Nanobody design against a Vibrio harveyi group helix-turn-helix domain protein

Target: MTTQTNRDQFIQNNADKMSAQEMATKLGIQKASLIAHARKKGIELVKENSLKQNVSKRSQEEIDLFVRKIHSMSVKRTATEIAEDLDISKGYVLSLAERNKIELTFNNLIAEIKKLATENKSAQEVASIVNLSTSHVYKLAQIYKISFKRNSIAELKWDTQQAVQLYLVQKKPFNKVLETFGLEKASKDVREFVRSDLYNGVFNTVFN

Starting nanobody, numbered sequentially along the chain: EVQLVESGGGLVQAGGSLRLSCVASGISFMFGDMAWYRQPPGNERDWVATIMIFGPVYADSVKGRFTVSRDNAKNTLYLQMNSLEPEDTATYYCWDDDEQIWGQGTLVTVSS

Co-folded model of the target and the binder:
């Protein structure tokens, strides 16, 4: 009853602004059901071609806002993330950035890290190329699910399950976990490798 | 280059509260273990608290009174200090375990 009234109001309010498919999707019903209901209620629906023109008629003020937001996010978000935040397509984000000469520096950084990883470069090599610390590269790889080929570390006395137990269950900070394995004076690249391994193990344990 | 800058220190009466901040300058992600240490006058640097991936751990002397937290959007580590005592008087330092660096410290003086 209330839900039916709300659906009628939604359709009436949006019939001239939104396609039948968009409205059906938002209401969780089939397009054909929405069209039949609109006919029964006398609600006129716009044609899909008319809506294409309406989308292209975004105000200059709205476009200027998108451009400002893209510029502000360009140094901290990927193009996909910017598109999701603004609720517009990734293609539109890229188009606006190009037309307004905005370099998507963070998006390009993540793309370069991914490319170098597929070229079998280590995290240390990648860090040197993109001018970041190895720790920073590992953090970005974890967030954006980038895998690096391992250097051989088979000689280390490092046990992922024991390390996870120390860190997650016994609540020993990472520096104390290193001491347990005799790695407190390990090189930076060994330290970064075992940190990444520990954190992956901890997340896998917590989230199955 | 990453630098840590502590702030929020000062003079406070016993029983009072103070909030310290540690801001990472430059390009940094404060994702791993971060810690607070303190150096009382004439003494060695003592561990206070560490914020780990899934939560904090505290020295027994501050448990229940101090709370460590971080805001990754602002690259800032916080130490909320409540029920301060004269023995909490020290220079407080921020430590970033990933970068293996210290901040310059901020002085907290608790008067009786």
């Amino acid at each position: 009853m209330t839900t039916q009234t709300n659906r009628d109001q939604f359709i009436q309010n949006n019939a001239d602004k939104m396609s039948a498919q968009e409205m059906a999707t938002k209401l969780g019903i089939q397009k054909a059901s929405l069209i039949a209901h609109a006919r029964k209620k006398g609600i006129e629906l716009v044609k899909e071609n008319s809506l294409k023109q309406n989308v292209s008629k975004r105000s200059q003020e709205e476009i200027d806002l998108f451009v400002r937001k893209i510029h502000s996010m360009s140094v901290k978000r990927t193009a996909t993330e910017i598109a999701e935040d603004l609720d517009i397509s990734k293609g539109y984000v890229l188009s606006l950035a190009e037309r307004n000469k905005i370099e998507l520096t963070f998006n390009n950084l993540i793309a370069e890290i991914k490319k170098l990883a597929t070229e079998n470069k280590s995290a240390q090599e990648v860090a040197s190329i993109v001018n970041l610390s190895t720790s920073h590269v590992y953090k970005l790889a974890q967030i954006y699910k980038i895998s690096f080929k391992r250097n051989s570390i088979a000689e280390l006395k490092w046990d992922t399950q024991q390390a996870v137990q120390l860190y997650l269950v016994q609540k020993k900070p990472f520096n104390k976990v290193l001491e347990t394995f005799g790695l407190e004076k390990a090189s930076k690249d060994v330290r970064e490798f075992v940190r990444s391994d520990l954190y992956n193990g901890v997340f896998n344990t917590v989230f199955n | 280059e990453v630098q840590l800058v502590e702030s929020g220190g000062g003079l406070v009466q016993a029983g009072g509260s103070l909030r310290l901040s540690c801001v990472a300058s430059g390009i940094s992600f404060m994702f791993g273990d971060m810690a607070w240490y303190r150096q009382p006058p004439g003494n060695e640097r003592d561990w206070v608290a560490t914020i780990m991936i899934f939560g904090p751990v505290y020295a027994d002397s501050v448990k229940g009174r101090f709370t460590v937290s971080r805001d990754n959007a602002k690259n800032t580590l916080y130490l909320q200090m409540n029920s301060l005592e004269p023995e909490d008087t020290a220079t407080y330092y921020c430590w970033d375990d990933d970068e293996q660096i210290w901040g310059q410290g901020t002085l907290v003086t608790v008067s009786s």

All structures and binding outcomes here were computed, not measured.

1. The first candidate carried I27→R, F29→R, D33→Q and Q100→Y. Binder I27 and F29 had rested on target H136, D33 had hydrogen-bonded to target Y167 and the F174 backbone, and Q100 had touched target R191. With these replacements, predicted binding came out far weaker than for the parent, the best design so far. No reliable pose emerged, perhaps because the arginines were unsuited to a patch containing target K139.

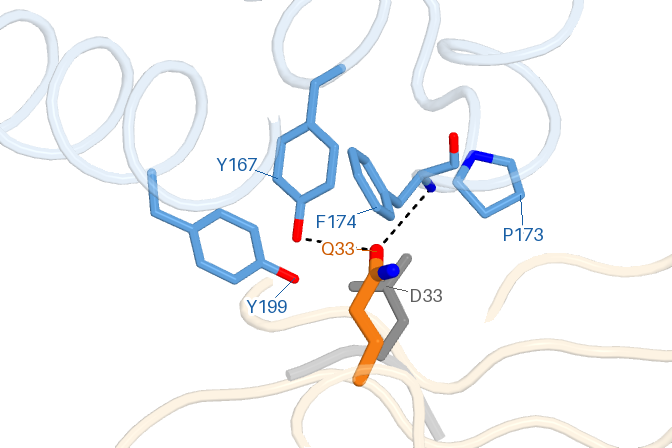
D33→Q near target Y167, P173, F174 and Y199, with the old side chain gray, the new one orange and the target blue. Throughout, dashed lines are the polar contacts of just the one model drawn; the text goes by what most predictions agree on, which may be fewer bonds.

2. Next came M30→E and M52→L. M30 had no lasting contact, while M52 lay against target Y167, K171, K172 and P173. Under this pair, modelled affinity moved sharply downward. The binder found no dependable placement, possibly because branched leucine fitted less well than flexible methionine.

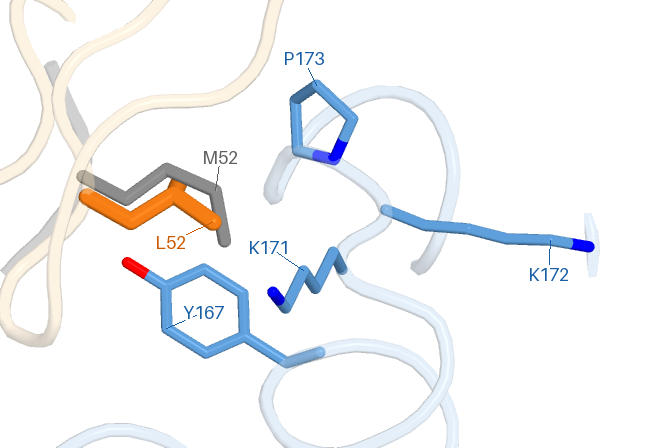
M52→L beside target Y167, K171, K172 and P173.

3. This candidate combined F31→H, G32→D, D33→S and F54→M. F31 had touched target Q142, G32 had grazed K139 and Y199, D33 had bonded to Y167 and F174, and F54 had covered V202, F203, V206 and F207. With all four installed, it proved a far inferior binder in the prediction. Its pose was uncertain, and serine may have been too short to keep D33's hydrogen bonds.

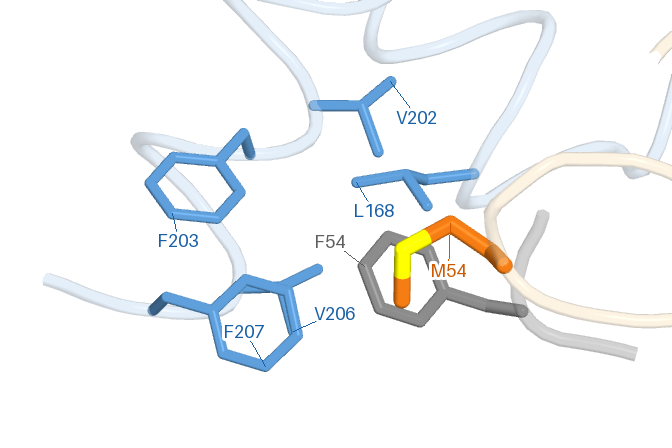
F54→M among target V202, F203, V206 and F207.

4. G32→D and D33→S were tried again, with F54→Y and D97→Y. Besides the contacts just described, the parent had salt bridges from D97 to target R191 and R195. This set greatly lowered predicted affinity. No convincing complex formed, plausibly because two aspartates with polar partners were removed at once.

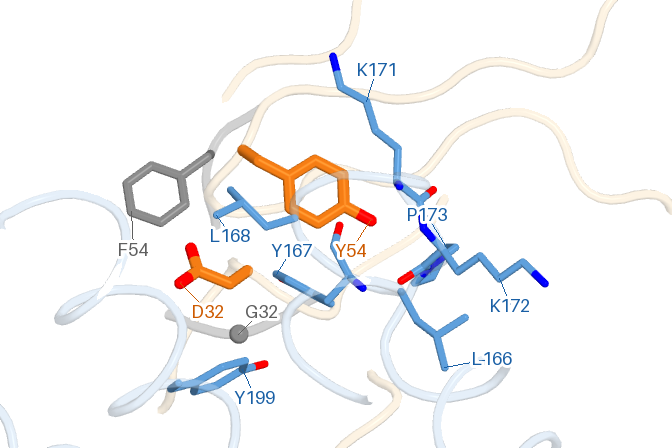
F54→Y and G32→D, overlaid on the parent's pose, near target Y167, L168 and Y199.

5. The replacements were I27→E, M30→E, M52→E and F54→L. I27 had leaned on target H136, M30 had been free, and M52 and F54 had lain around target Y167 and F203, respectively. Computed binding came out much weaker than the parent's. The pose was unresolved, and trading three hydrophobic side chains for charges that prefer water may have been costly.

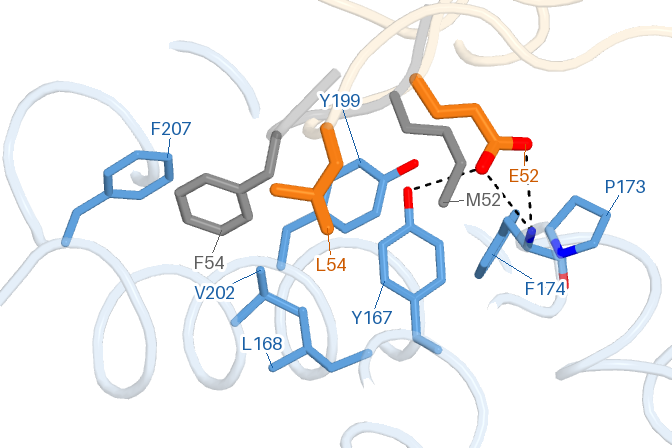
M52→E and F54→L near target Y167, P173, V202 and F207.

6. This candidate paired I53→L with D98→W. I53 had sat against target Y167 and Y199, and D98 had formed salt bridges with target K139 and R195. Under these replacements, predicted affinity moved strongly upward. L53 kept a backbone hydrogen bond to Y167 and also reached target F203. W98 lay against target Y138, K139, R195 and Y199 and hydrogen-bonded to S135. The added buried surface probably outweighed the lost salt bridges, though neither replacement was tested alone. The candidate became the parent.

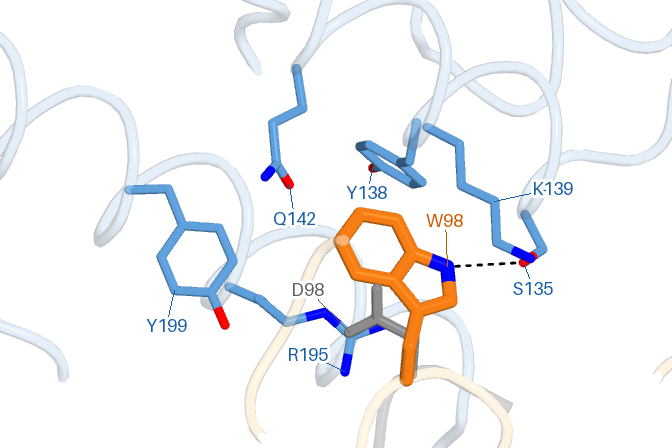
D98→W among target S135, Y138, K139, R195 and Y199.

7. F31→W, G32→N, W98→F and Q100→R came together. F31 had contacted target K139, Q142 and I143, G32 had brushed Y199, W98 had lain between Y138 and R195, and Q100 had touched R191. With these installed, the model indicated a superior binder.

The pose shifted. F98 settled among target F174, K188, R191, E192 and R195, where long charged side chains can offer their aliphatic stems to a ring. W31 met target Y199, N32 hydrogen-bonded to R195, and R100 bonded to N175 and the E184 backbone, despite the like charge of R191 nearby. Binder D97 exchanged its R195 salt bridge for hydrogen bonds with target N175. The gain probably reflected this whole rearrangement, and the candidate became the parent.

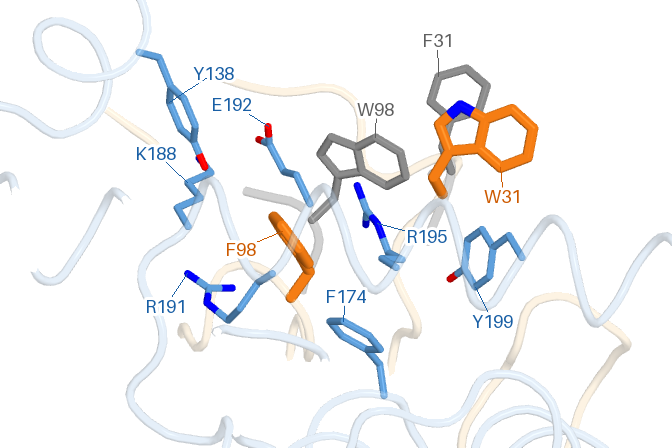
W98→F and F31→W with target F174, K188, R191, R195 and Y199.

8. The next pair was W31→G and F54→L. W31 had rested on target Y199, and F54 now lay against target Y167, L168 and K171. The pair left predicted affinity essentially unchanged. G31 kept the backbone hydrogen bond to Y199, and L54 moved to target V202 and V206. Neither ring seemed essential, although the two effects could have offset each other. The parent was retained.

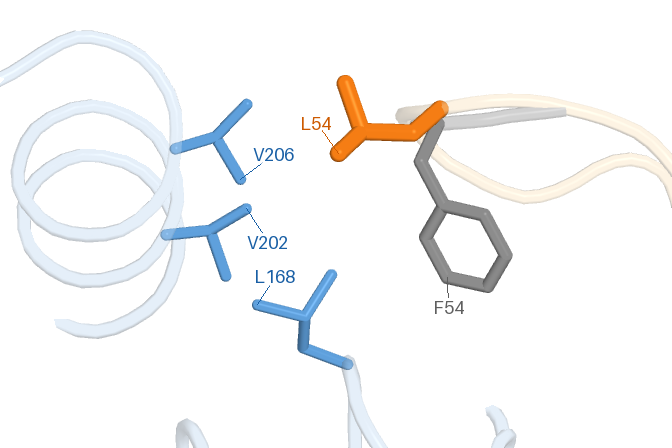
F54→L near target L168, V202 and V206, with the old binder overlaid on the new pose.

9. L53→V and F98→L shrank two side chains. L53 had touched target Y167, Y199, V202 and F203, and F98 had occupied the site between target F174 and R195. With both replaced, modelled binding came out far weaker than for the parent. V53 no longer reached V202, and L98 lost K188. Most contacts survived, so looser filling was a likely but incomplete explanation.

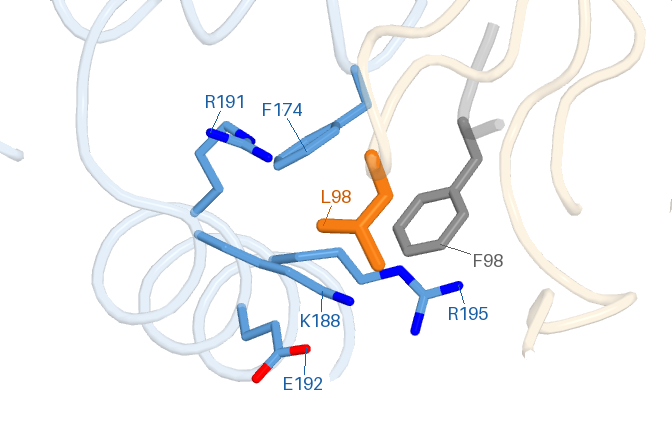
F98→L among target F174, K188, R191, E192 and R195.

10. This candidate carried T50→I, L53→T, D97→S and E99→D. T50 had no stable contact, L53 had filled the hydrophobic patch at target Y199, D97 had bonded to target F174 and N175, and E99 had paired with target K188. Under these replacements, expected affinity fell steeply. No trustworthy pose appeared. Threonine may have been too polar for its patch, and serine and aspartate too short for their partners.

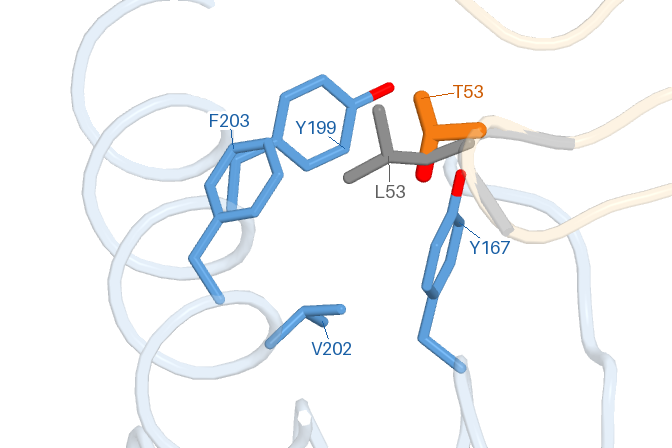
L53→T, overlaid on the parent's pose, near target Y167, Y199, V202 and F203.

11. M52→L and F98→W were combined. M52 had lain along target Y167, K171 and K172, and F98 had sat among target F174 and its charged neighbours. With the pair installed, the candidate was predicted to be an inferior binder. W98 kept all of F98's partners, and L52 swapped K172 for P173. Binder L53 and F54 lost target V202 and L168, respectively, hinting at a disturbed fit, but the contacts gave no clear cause.

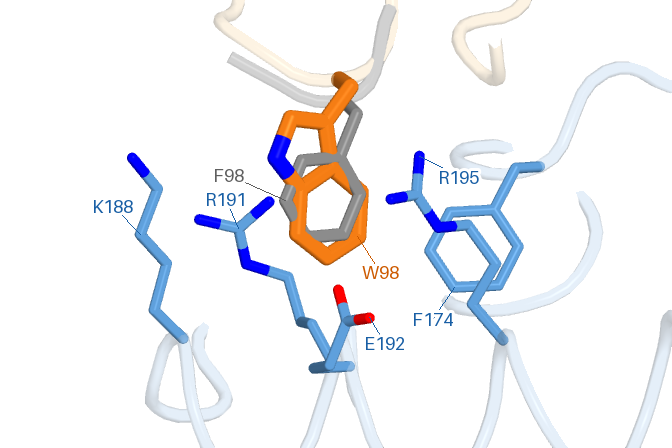
F98→W among target F174, K188, R191, E192 and R195.

12. N32→E and D97→L followed. N32 had hydrogen-bonded to target R195, and D97 to target N175 and the F174 backbone. These replacements lowered computed affinity. E32 gained a salt bridge with R195, but L97 merely rested on target P173 and N175, and binder R100 lost its bond to N175. The new charge pair apparently could not repay the broken hydrogen-bond network.

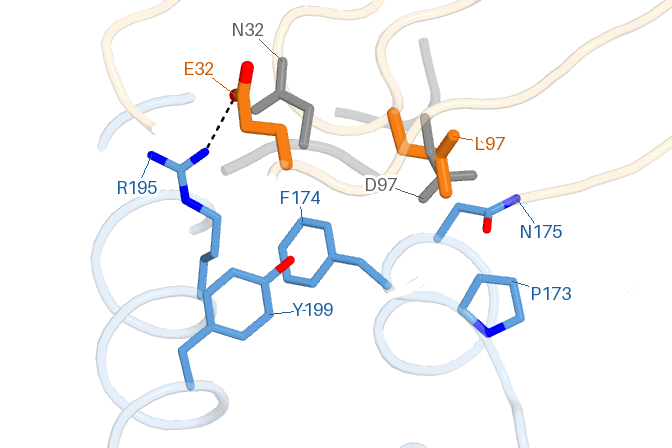
D97→L and N32→E near target P173, F174, N175 and R195.

13. The replacements were F54→Y and R100→I. F54 had contacted target Y167, L168 and K171, while R100 had bonded to target N175 and E184. Predicted binding came out weaker than the parent's. Y54 lost L168, I100 hardly reached the target, and binder D97 lost a backbone bond to N175. Isoleucine has neither arginine's reach nor its hydrogen-bond donors, which probably contributed.

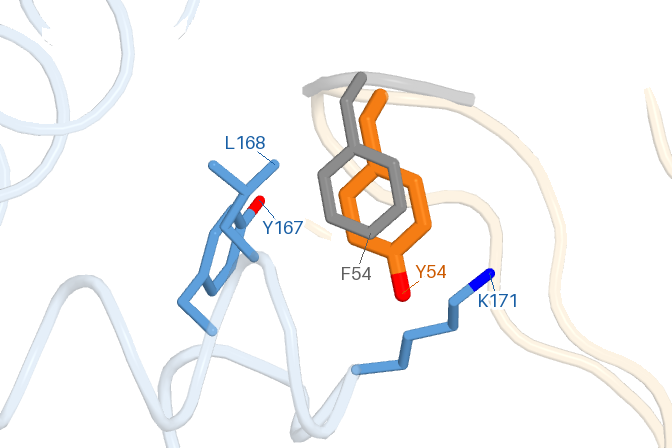
F54→Y beside target Y167, L168 and K171.

14. F54→I was paired with E99→P. F54 had lain by target L168, and E99 had formed a salt bridge with target K188. Under this pair, modelled affinity dropped a long way. I54 kept the same partners, but P99 held none, and binder F98 lost target F174 and its backbone bond to R191. Proline was the likelier cause, since it removed a charge and may have distorted CDR3.

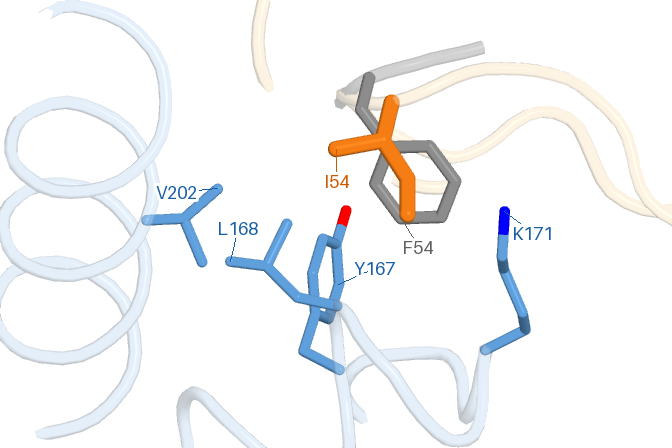
F54→I near target Y167, L168, K171 and V202.

15. This candidate had F54→V and F98→H. F54 had touched three target residues around L168, and F98 had spanned target F174 to R195. With both installed, it proved a much inferior binder in the model. V54 kept only L168, H98 kept only R195, and binder N32 lost its bond to R195. The smaller, more polar histidine seemed a poor substitute in the phenyl ring's site.

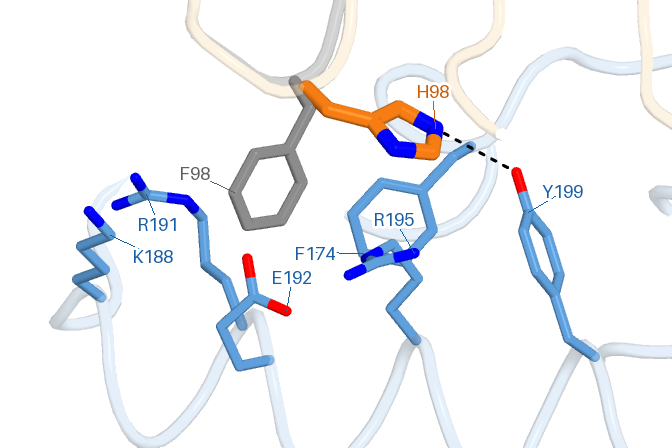
F98→H near target F174, K188, R191, E192 and R195.

16. W31→F, L53→I, F98→D and R100→Q were made together. W31 and L53 had shared target Y199, F98 had lain against target R191 and R195, and R100 had bonded to target N175 and E184. The set reduced predicted affinity severely. No credible pose remained. Although aspartate complements arginine in charge, it probably could not replace the ring's packing.

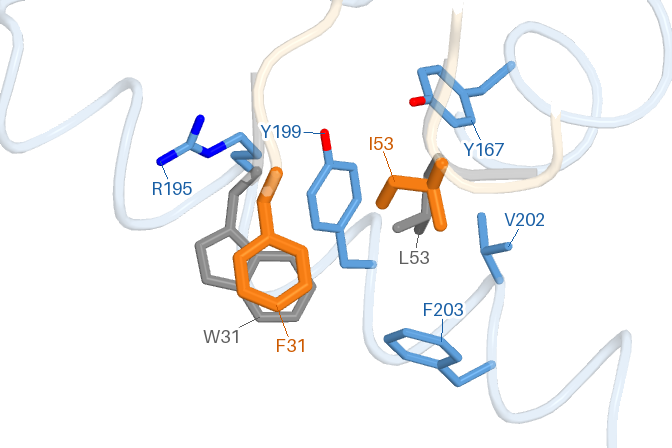
L53→I and W31→F, overlaid on the parent's pose, near target Y167, Y199, V202 and F203.

The best design was candidate 7, carrying F31→W, G32→N, I53→L, D98→F and Q100→R relative to the start. It was predicted to bind far better than the starting nanobody, with moderate confidence in its interface.

Final sequence: EVQLVESGGGLVQAGGSLRLSCVASGISFMWNDMAWYRQPPGNERDWVATIMLFGPVYADSVKGRFTVSRDNAKNTLYLQMNSLEPEDTATYYCWDDFERIWGQGTLVTVSS

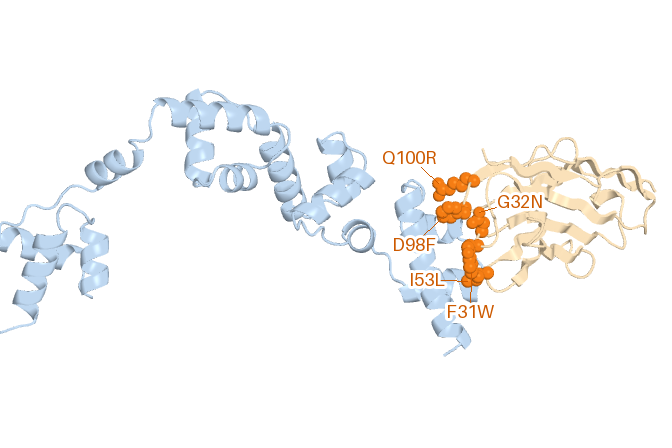
The final complex, with the target pale blue, the binder pale orange and side chains that differ from the start as orange spheres.

The predictions favored two hydrophobic anchors on the binder: phenylalanine at 98, among target F174, K188, R191, E192 and R195, and leucine at 53, against target Y167, Y199, V202 and F203. Around these, they favored flexible methionine at 52 and a hydrogen-bond network from binder N32 to target R195, D33 to Y167 and F174, and D97 and R100 to N175, plus a salt bridge from E99 to K188. Positions 31 and 54 appeared more tolerant, accepting glycine and leucine together.

They disfavored smaller or polar residues at 98, β-branched residues at 53, proline at 99, and the loss of either aspartate at 33 or 97. Because replacements always came in groups, each single-position preference remains an inference.